# Side-chain swaps in a nanobody against YigI

The target is the medium/long-chain acyl-CoA thioesterase YigI from Actinomycetes.

Target sequence: MFTIEEGRAVLQAQPFSRLLGTELTEVDADERAVTLQLDLRDELRQQHGFLHGGVIAYLADNALTFAGGLVLGPSVLTGSVNLDYLRPVSAGPVRARATVVEVAGRTAICAVQVSSADDVCAVAQGRVRLVG

Starting nanobody, numbered sequentially along the chain: DVQLVESGGGLVQAGGSLGLSCAASGTISSFNTRGWYRQAPGKQREMVATSDSDGTTQYADSAKGRFTISRDNAKNTVYLQMNSLKPEDTAVYYCNYVDAFRFHLGEFYWGQGTQVTVSS

Co-folded model of the target and the binder:
């Protein structure tokens, strides 16, 4: 279990998250949920002007890992991410809200909804495991 | 177990300088990010400066040009030199180590904080 201040320090230590401008905006211990957010800017667009799918994938991956870390502790690795893209994203902010679906031993299964302007633009499920 | 010990806080006149230091005891990998955060009364804790293991530094806009983060890996220590101090720099300053060597998130450690007060 970590606080929002602790999660923000972890996020600050991630060079790719600093590059993308990712923020941790919610840590909800009761619902076992976290929210990561970023603003859309030109550097994050693909060749047709929409947010690059790789940024959506990054946001889902990092969010589910933070959610797994919330219940397992910070010494975790992402084991898997399965992501479905539902619609393109042309405007920010973009939010990924991850929740813990189930914990089994050293593994957490997490689900993520990625949204823009309250429209879900991608969904994901992944596995986070405690290391060591 | 890892413990962080901060020192160097105190009372200083506006325009003055102050140096903070933070030493870590215990076992931490060589791949860690060290940082300084601050929290003024009634405000959220905010990043001031960070130093990655490869020498890369980051500064909050409020600190750029006035503050310098540095680290001494042999002494497992991080420093913050604060120059041209302003009353709005008044806060409790916390050091932070994030050891992310084998993890996608990382183990984190906080000091207990040291008070910096800048009088006008």
């Amino acid at each position: 279990m970590f606080t929002i201040e602790e999660g923000r320090a972890v996020l600050q230590a991630q060079p790719f998250s600093r590059l993308l401008g990712t923020e941790l905006t919610e840590v909800d211990a009761d619902e076992r949920a976290v929210t990561l957010q970023l603003d859309l800017r030109d550097e994050l667009r693909q060749q047709h002007g929409f947010l690059h799918g790789g940024v959506i994938a990054y946001l889902a991956d990092n969010a589910l890992t933070f959610a797994g870390g919330l219940v397992l502790g910070p010494s975790v690795l992402t084991g898997s991410v399965n992501l479905d893209y539902l619609r393109p994203v042309s405007a920010g902010p973009v939010r990924a809200r991850a929740t813990v679906v189930e914990v089994a031993g050293r593994t957490a299964i997490c689900a993520v909804q990625v949204s823009s302007a309250d429209d879900v633009c991608a969904v994901a499920q992944g596995r986070v495991r405690l290391v060591g | 177990d890892v413990q962080l010990v901060e020192s160097g806080g105190g009372l200083v006149q506006a325009g003055g300088s102050l140096g903070l230091s933070c030493a870590a005891s215990g076992t931490i990998s060589s791949f860690n990010t060290r940082g300084w955060y601050r929290q003024a009364p009634g405000k959220q804790r905010e990043m001031v400066a960070t130093s990655d293991s490869d020498g890369t530094t980051q500064y909050a806009d409020s600190a750029k040009g006035r503050f310098t983060i540095s680290r001494d890996n042999a002494k497992n220590t991080v420093y913050l030199q604060m120059n041209s101090l302003k009353p709005e720099d008044t806060a409790v300053y916390y050091c932070n180590y994030v050891d992310a060597f084998r993890f996608h998130l990382g183990e984190f450690y906080w000091g207990q904080g040291t008070q910096v007060t800048v009088s006008s």

Every structure and binding outcome here is computed rather than measured, so each is at best a reasonable guess.

## Leu105→Trp

Problem: Does Leu105→Trp, in the binder's CDR3 loop, improve binding to the target?

Solution: No, it is predicted to make binding far worse. Leu105 nestles among the target's Val10, Thr65, Phe66, Pro74 and Val76, whereas the tryptophan variant cannot be placed reliably. The indole is probably too large for this mostly nonpolar pocket. The starting design remains the parent, the design on which the next swap is made.

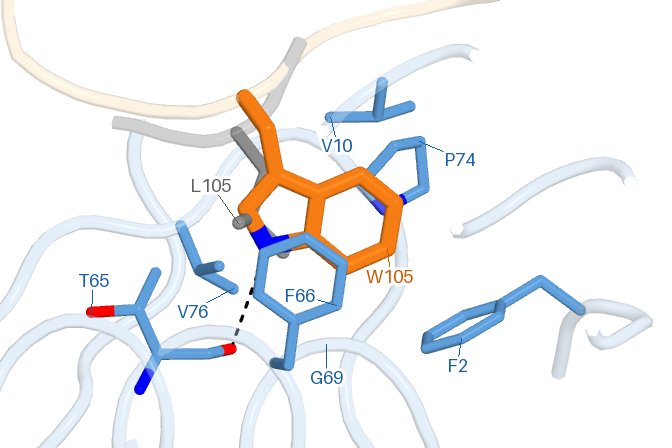
Leu105→Trp, with the old side chain gray, the new one orange, and target residues including Val10, Phe66 and Pro74 blue. These views use one predicted model apiece and draw its polar contacts as dashes; a bond that most other predictions lack is treated as absent in the text.

## Asn96→Ile

Problem: How would you characterise the impact of Asn96→Ile, at the base of CDR3, on the bound state?

Solution: The modelled bound state is greatly destabilised. Asn96 only grazes the target's Ala9, yet the variant has no dependable binding arrangement. So slight a contact does not explain the loss. Asn96 stays.

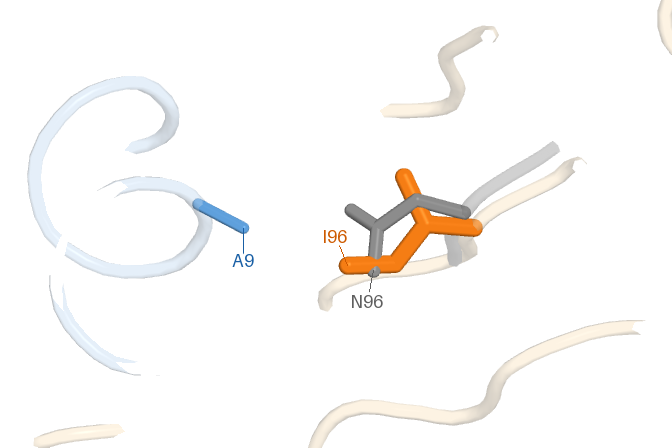
Asn96→Ile beside the target's Ala9.

## Leu105→Tyr

Problem: Rate Leu105→Tyr in CDR3 as positive, negative, or null for affinity.

Solution: Strongly negative, the prediction says. Leucine's fit between the target's Val10, Phe66 and their neighbours gives way to an uncertain placement of the binder. Tyrosine may reach too far, or bury its hydroxyl without a partner. The parent is unchanged.

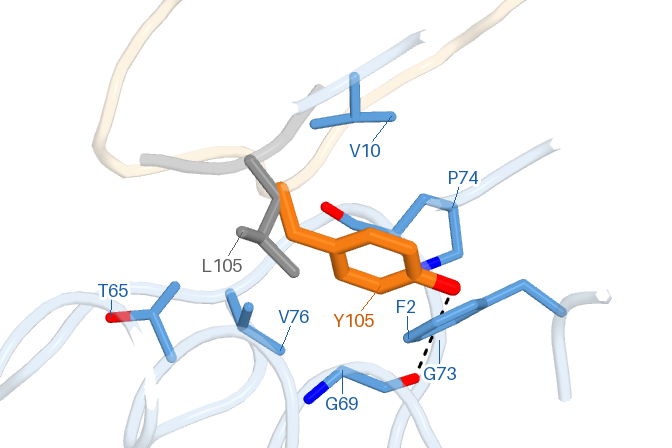
Leu105→Tyr with the target's Val10, Thr65, Gly69 and Pro74.

## Leu105→Phe

Problem: Is Leu105→Phe in CDR3 a good idea or a bad idea for binding?

Solution: A good idea, as predicted affinity rises. The ring keeps the target's Val10, Phe66 and Pro74, gives up Thr65 and Val76, and reaches Phe2. Nearby, binder Glu107 gains packing against target Pro74, while binder His104 loses a hydrogen bond to target Thr78. The pocket seems to welcome an aromatic ring without tyrosine's hydroxyl or tryptophan's bulk. This variant becomes the parent.

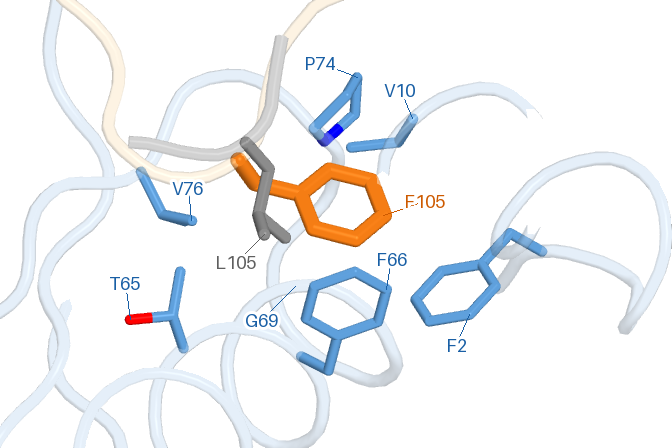
Leu105→Phe among the target's Phe2, Val10, Phe66 and Pro74.

## Phe108→Ser

Problem: Does Phe108→Ser in CDR3 improve binding to the target?

Solution: No, predicted binding is much worse. In the parent, Phe108 covers the target's Phe2, Glu6 and Val10, and with serine no trustworthy complex emerges. A small polar side chain presumably cannot supply the nonpolar packing this patch needs. The swap is dropped.

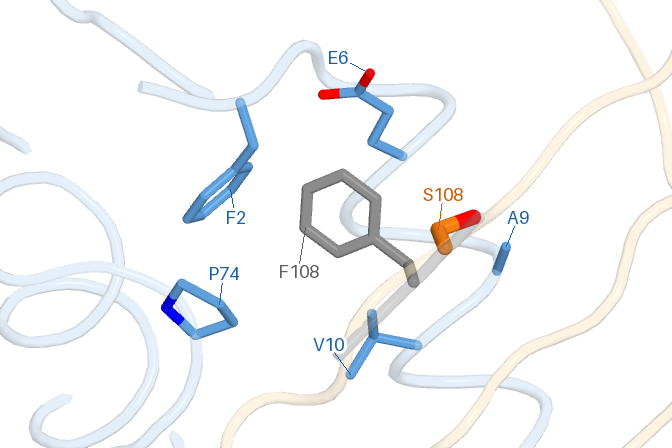
Phe108→Ser with the target's Phe2, Glu6 and Val10.

## Thr50→Val

Problem: How does Thr50→Val, in the binder's CDR2 loop, affect the bound state?

Solution: The computed bound state is destabilised. The parent's Thr50 both rests against the target's Gln12 and hydrogen-bonds to it. Valine has nearly the same shape and keeps the packing, but has no hydroxyl, so the missing hydrogen bond is the likely cost. Thr50 is kept.

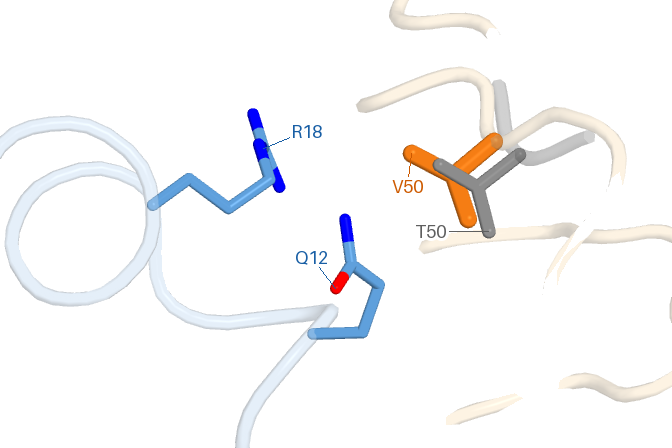
Thr50→Val near the target's Gln12 and Arg18.

## Thr33→Asp

Problem: Rate Thr33→Asp, in the binder's CDR1 loop, as positive, negative, or null for affinity.

Solution: Negative, and by a wide predicted margin. Thr33 sits against the target's Ala13, while the aspartate variant finds no convincing position on the target. A carboxylate is plausibly a poor replacement for threonine against alanine's methyl group. The parent stands.

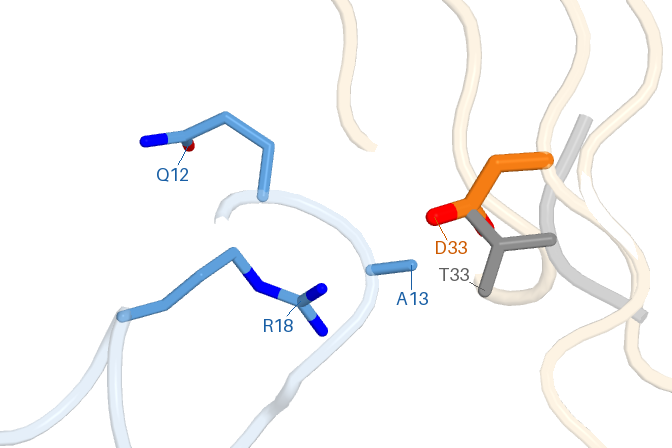
Thr33→Asp with the target's Gln12, Ala13 and Arg18.

## Phe103→Thr

Problem: Phe103→Thr in CDR3: good idea or bad idea for binding?

Solution: Good idea; affinity is expected to rise. Phe103 simply leans on the target's Ser75. Threonine preserves that contact and adds hydrogen bonds to the backbone of target Pro74 and Val76. This stretch of exposed main chain appears better served by a small polar partner than by a ring. Thr103 joins Phe105 in the new parent.

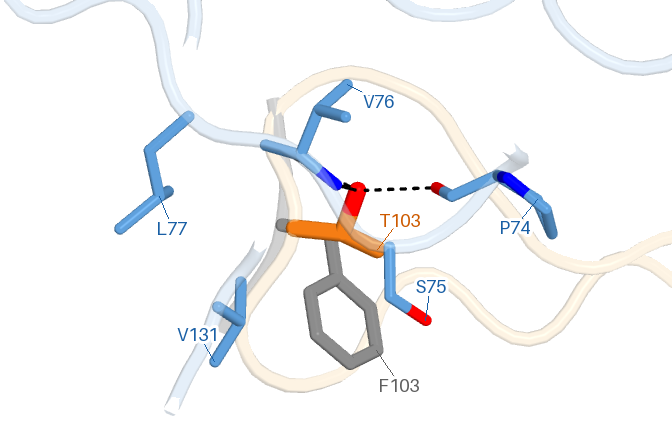
Phe103→Thr alongside the target's Pro74, Ser75 and Val76.

## Thr50→Asn

Problem: Does Thr50→Asn in CDR2 improve binding to the target?

Solution: No, it makes modelled binding far worse. Threonine's hydrogen bond and packing with the target's Gln12 dwindle to a glancing contact, and the binder's framework Met47 also loses its hold on Gln12. Asparagine can form hydrogen bonds, but its amide apparently has the wrong geometry here. The parent keeps threonine.

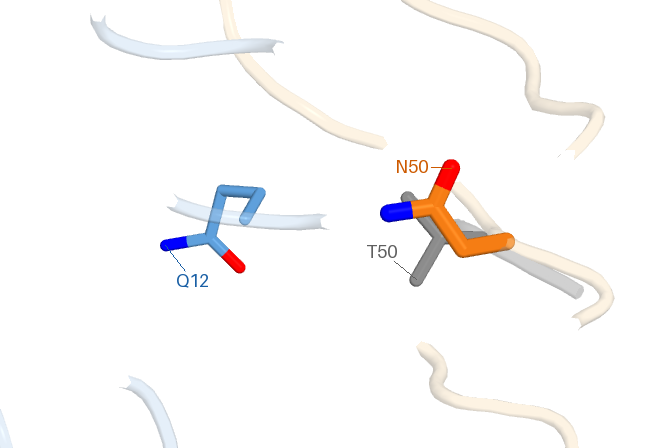
Thr50→Asn next to the target's Gln12.

## Arg102→Ser

Problem: How would you characterise the impact of Arg102→Ser, in CDR3, on the bound state?

Solution: The bound state is predicted to be severely destabilised. Arg102 merely brushes the target's Leu77 and Val131, but with serine the binder's placement becomes unreliable. The contacts do not account for this, although arginine might help shape the loop. The swap is not carried forward.

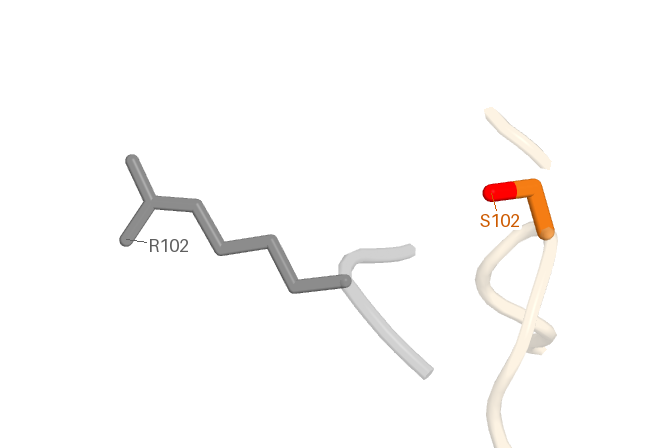
Arg102→Ser, with the variant laid onto the parent's pose and no target residue close enough to draw.

## Thr33→Ala

Problem: Rate Thr33→Ala in CDR1 as positive, negative, or null for affinity.

Solution: Strongly negative, as computed. Alanine still meets the target's Ala13, just as threonine does, so the contacts leave the drop unexplained. Since aspartate also fares badly, threonine's branched shape or its hydroxyl may matter. Thr33 remains.

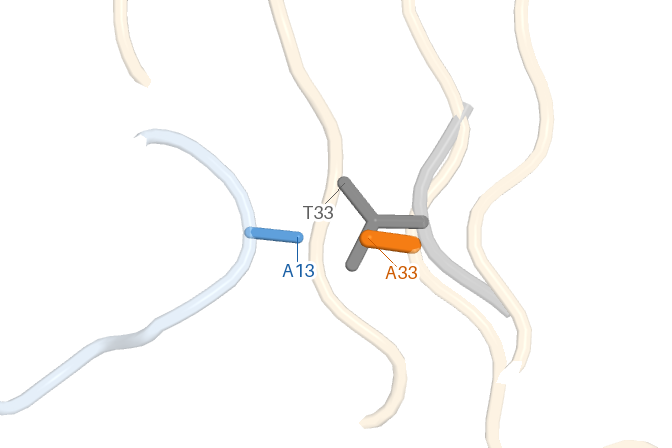
Thr33→Ala beside the target's Ala13.

## Gly106→Phe

Problem: Is Gly106→Phe in CDR3 a good or a bad idea for binding?

Solution: A bad idea; predicted binding drops sharply. Gly106 forms a main-chain hydrogen bond with the backbone of the target's Pro74, and the variant yields no credible complex. Glycine probably allows a close approach or a backbone turn that a bulky residue prevents. The parent is retained.

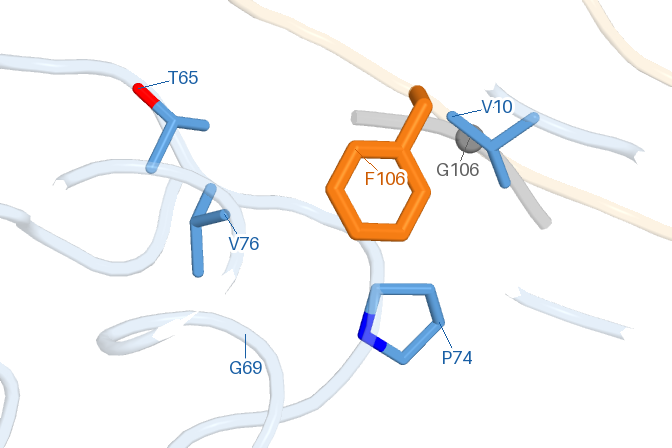
Gly106→Phe with the target's Val10, Thr65, Pro74 and Val76.

## Gly106→Trp

Problem: Does Gly106→Trp in CDR3 improve binding to the target?

Solution: No, binding is expected to be far worse. Where glycine pairs with the backbone of target Pro74, tryptophan leaves the binding mode unresolved. Together with the phenylalanine result, this suggests that the position has no room for a large ring. Gly106 stays.

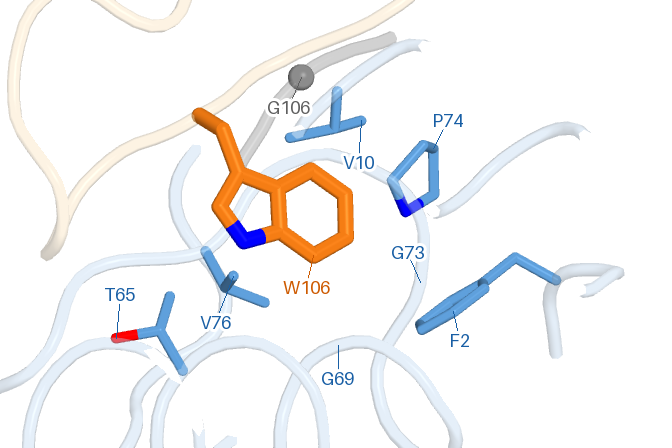
Gly106→Trp with the target's Phe2, Gly69, Gly73 and Pro74.

## Phe108→Val

Problem: What does Phe108→Val in CDR3 do to the bound state?

Solution: The modelled bound state is stabilised. Valine keeps the target's Glu6 and trades Phe2 and Val10 for Ala9. The binder's framework Trp110 gains packing against target Glu5, though binder Glu107 loses its hydrogen bond to target Ser75. A compact hydrophobic group may let this helix settle closer while providing packing that serine cannot. The new parent carries Thr103, Phe105 and Val108.

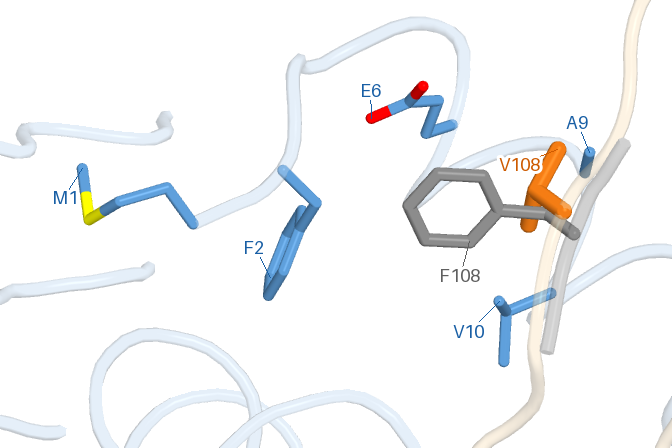
Phe108→Val with the target's Phe2, Glu6, Ala9 and Val10.

## Phe105→Ile

Problem: Rate Phe105→Ile in CDR3 as positive, negative, or null for affinity.

Solution: Negative, according to the prediction. Isoleucine restores leucine's contacts, touching the target's Thr65 and Val76 but not Phe2. Binder His104 gains a hydrogen bond to target Asn62 and packing against Thr65, yet loses its bond to the Thr78 backbone. Binder Val108 also parts from target Ala9. The new contacts apparently do not make up for these losses and for the ring's fit in the pocket. Phe105 is kept.

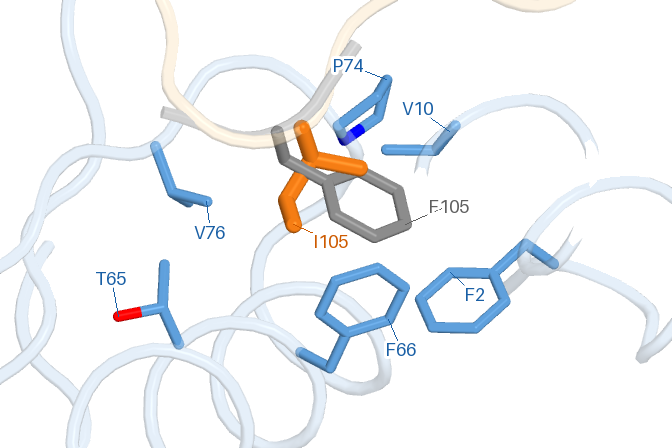
Phe105→Ile among the target's Phe2, Val10, Thr65, Phe66 and Val76.

## Thr50→Tyr

Problem: Thr50→Tyr in CDR2: good idea or bad idea for binding?

Solution: Bad idea; computed binding falls steeply. Tyrosine lies against the target's Gln12 and Arg18 and hydrogen-bonds to Arg18, but threonine's bond to Gln12 is gone. The binder's Tyr37, Arg45 and Gln58 also lose their packing with target Ala9, Glu5 and Arg18, respectively. The large ring may prop this face of the nanobody away from the target. The parent is unchanged.

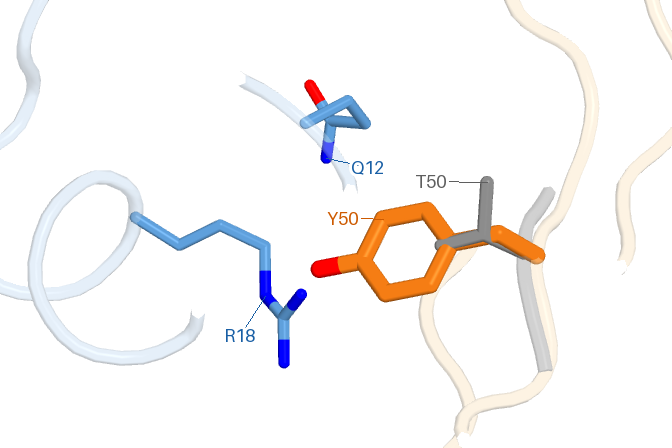
Thr50→Tyr with the target's Gln12 and Arg18.

## The resulting design

The best design overall combines Phe103→Thr, Leu105→Phe and Phe108→Val. It is predicted to bind far better than the starting nanobody, with a confidently modelled interface.

Final sequence: DVQLVESGGGLVQAGGSLGLSCAASGTISSFNTRGWYRQAPGKQREMVATSDSDGTTQYADSAKGRFTISRDNAKNTVYLQMNSLKPEDTAVYYCNYVDAFRTHFGEVYWGQGTQVTVSS

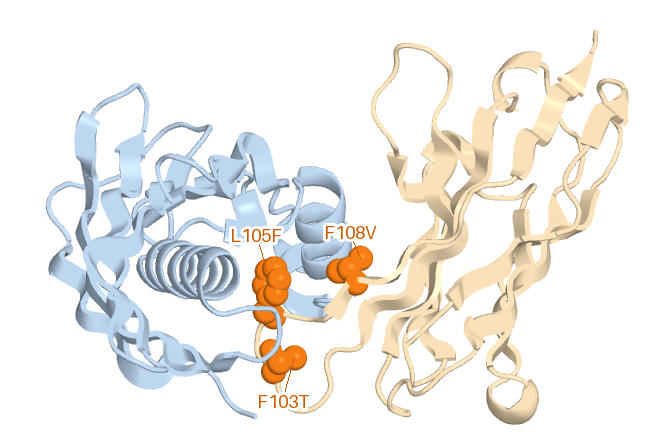
The whole final complex, with the target pale blue, the binder pale orange, and the swapped side chains Thr103, Phe105 and Val108 as orange spheres.

## What YigI wants from a binder

The predictions favor a CDR3 that combines nonpolar packing with backbone hydrogen bonds. Binder position 105 does best with phenylalanine, in the pocket formed by target Phe2, Val10, Phe66 and Pro74. Position 108 suits a compact hydrophobic side chain against target Glu6 and Ala9. The binder's Thr103, His104 and Gly106 bond to the target's main chain between Pro74 and Thr78, with a small hydroxyl-bearing residue preferred at 103 and glycine at 106.

Outside CDR3, the predictions favor threonine at binder positions 33 and 50, facing target Ala13 and Gln12. Binder Asp52 forms a salt bridge with target Arg18, and framework Tyr37, Arg45, Met47 and Trp110 line the target's first helix, though no swap tests these directly.

The swaps to avoid, by these predictions, are tyrosine or tryptophan at 105, large rings at 106, serine at 108, and the tested replacements of Thr33 and Thr50. The binder's Asn96 and Arg102 also deserve caution, since a residue that scarcely meets the target can still matter greatly to predicted binding.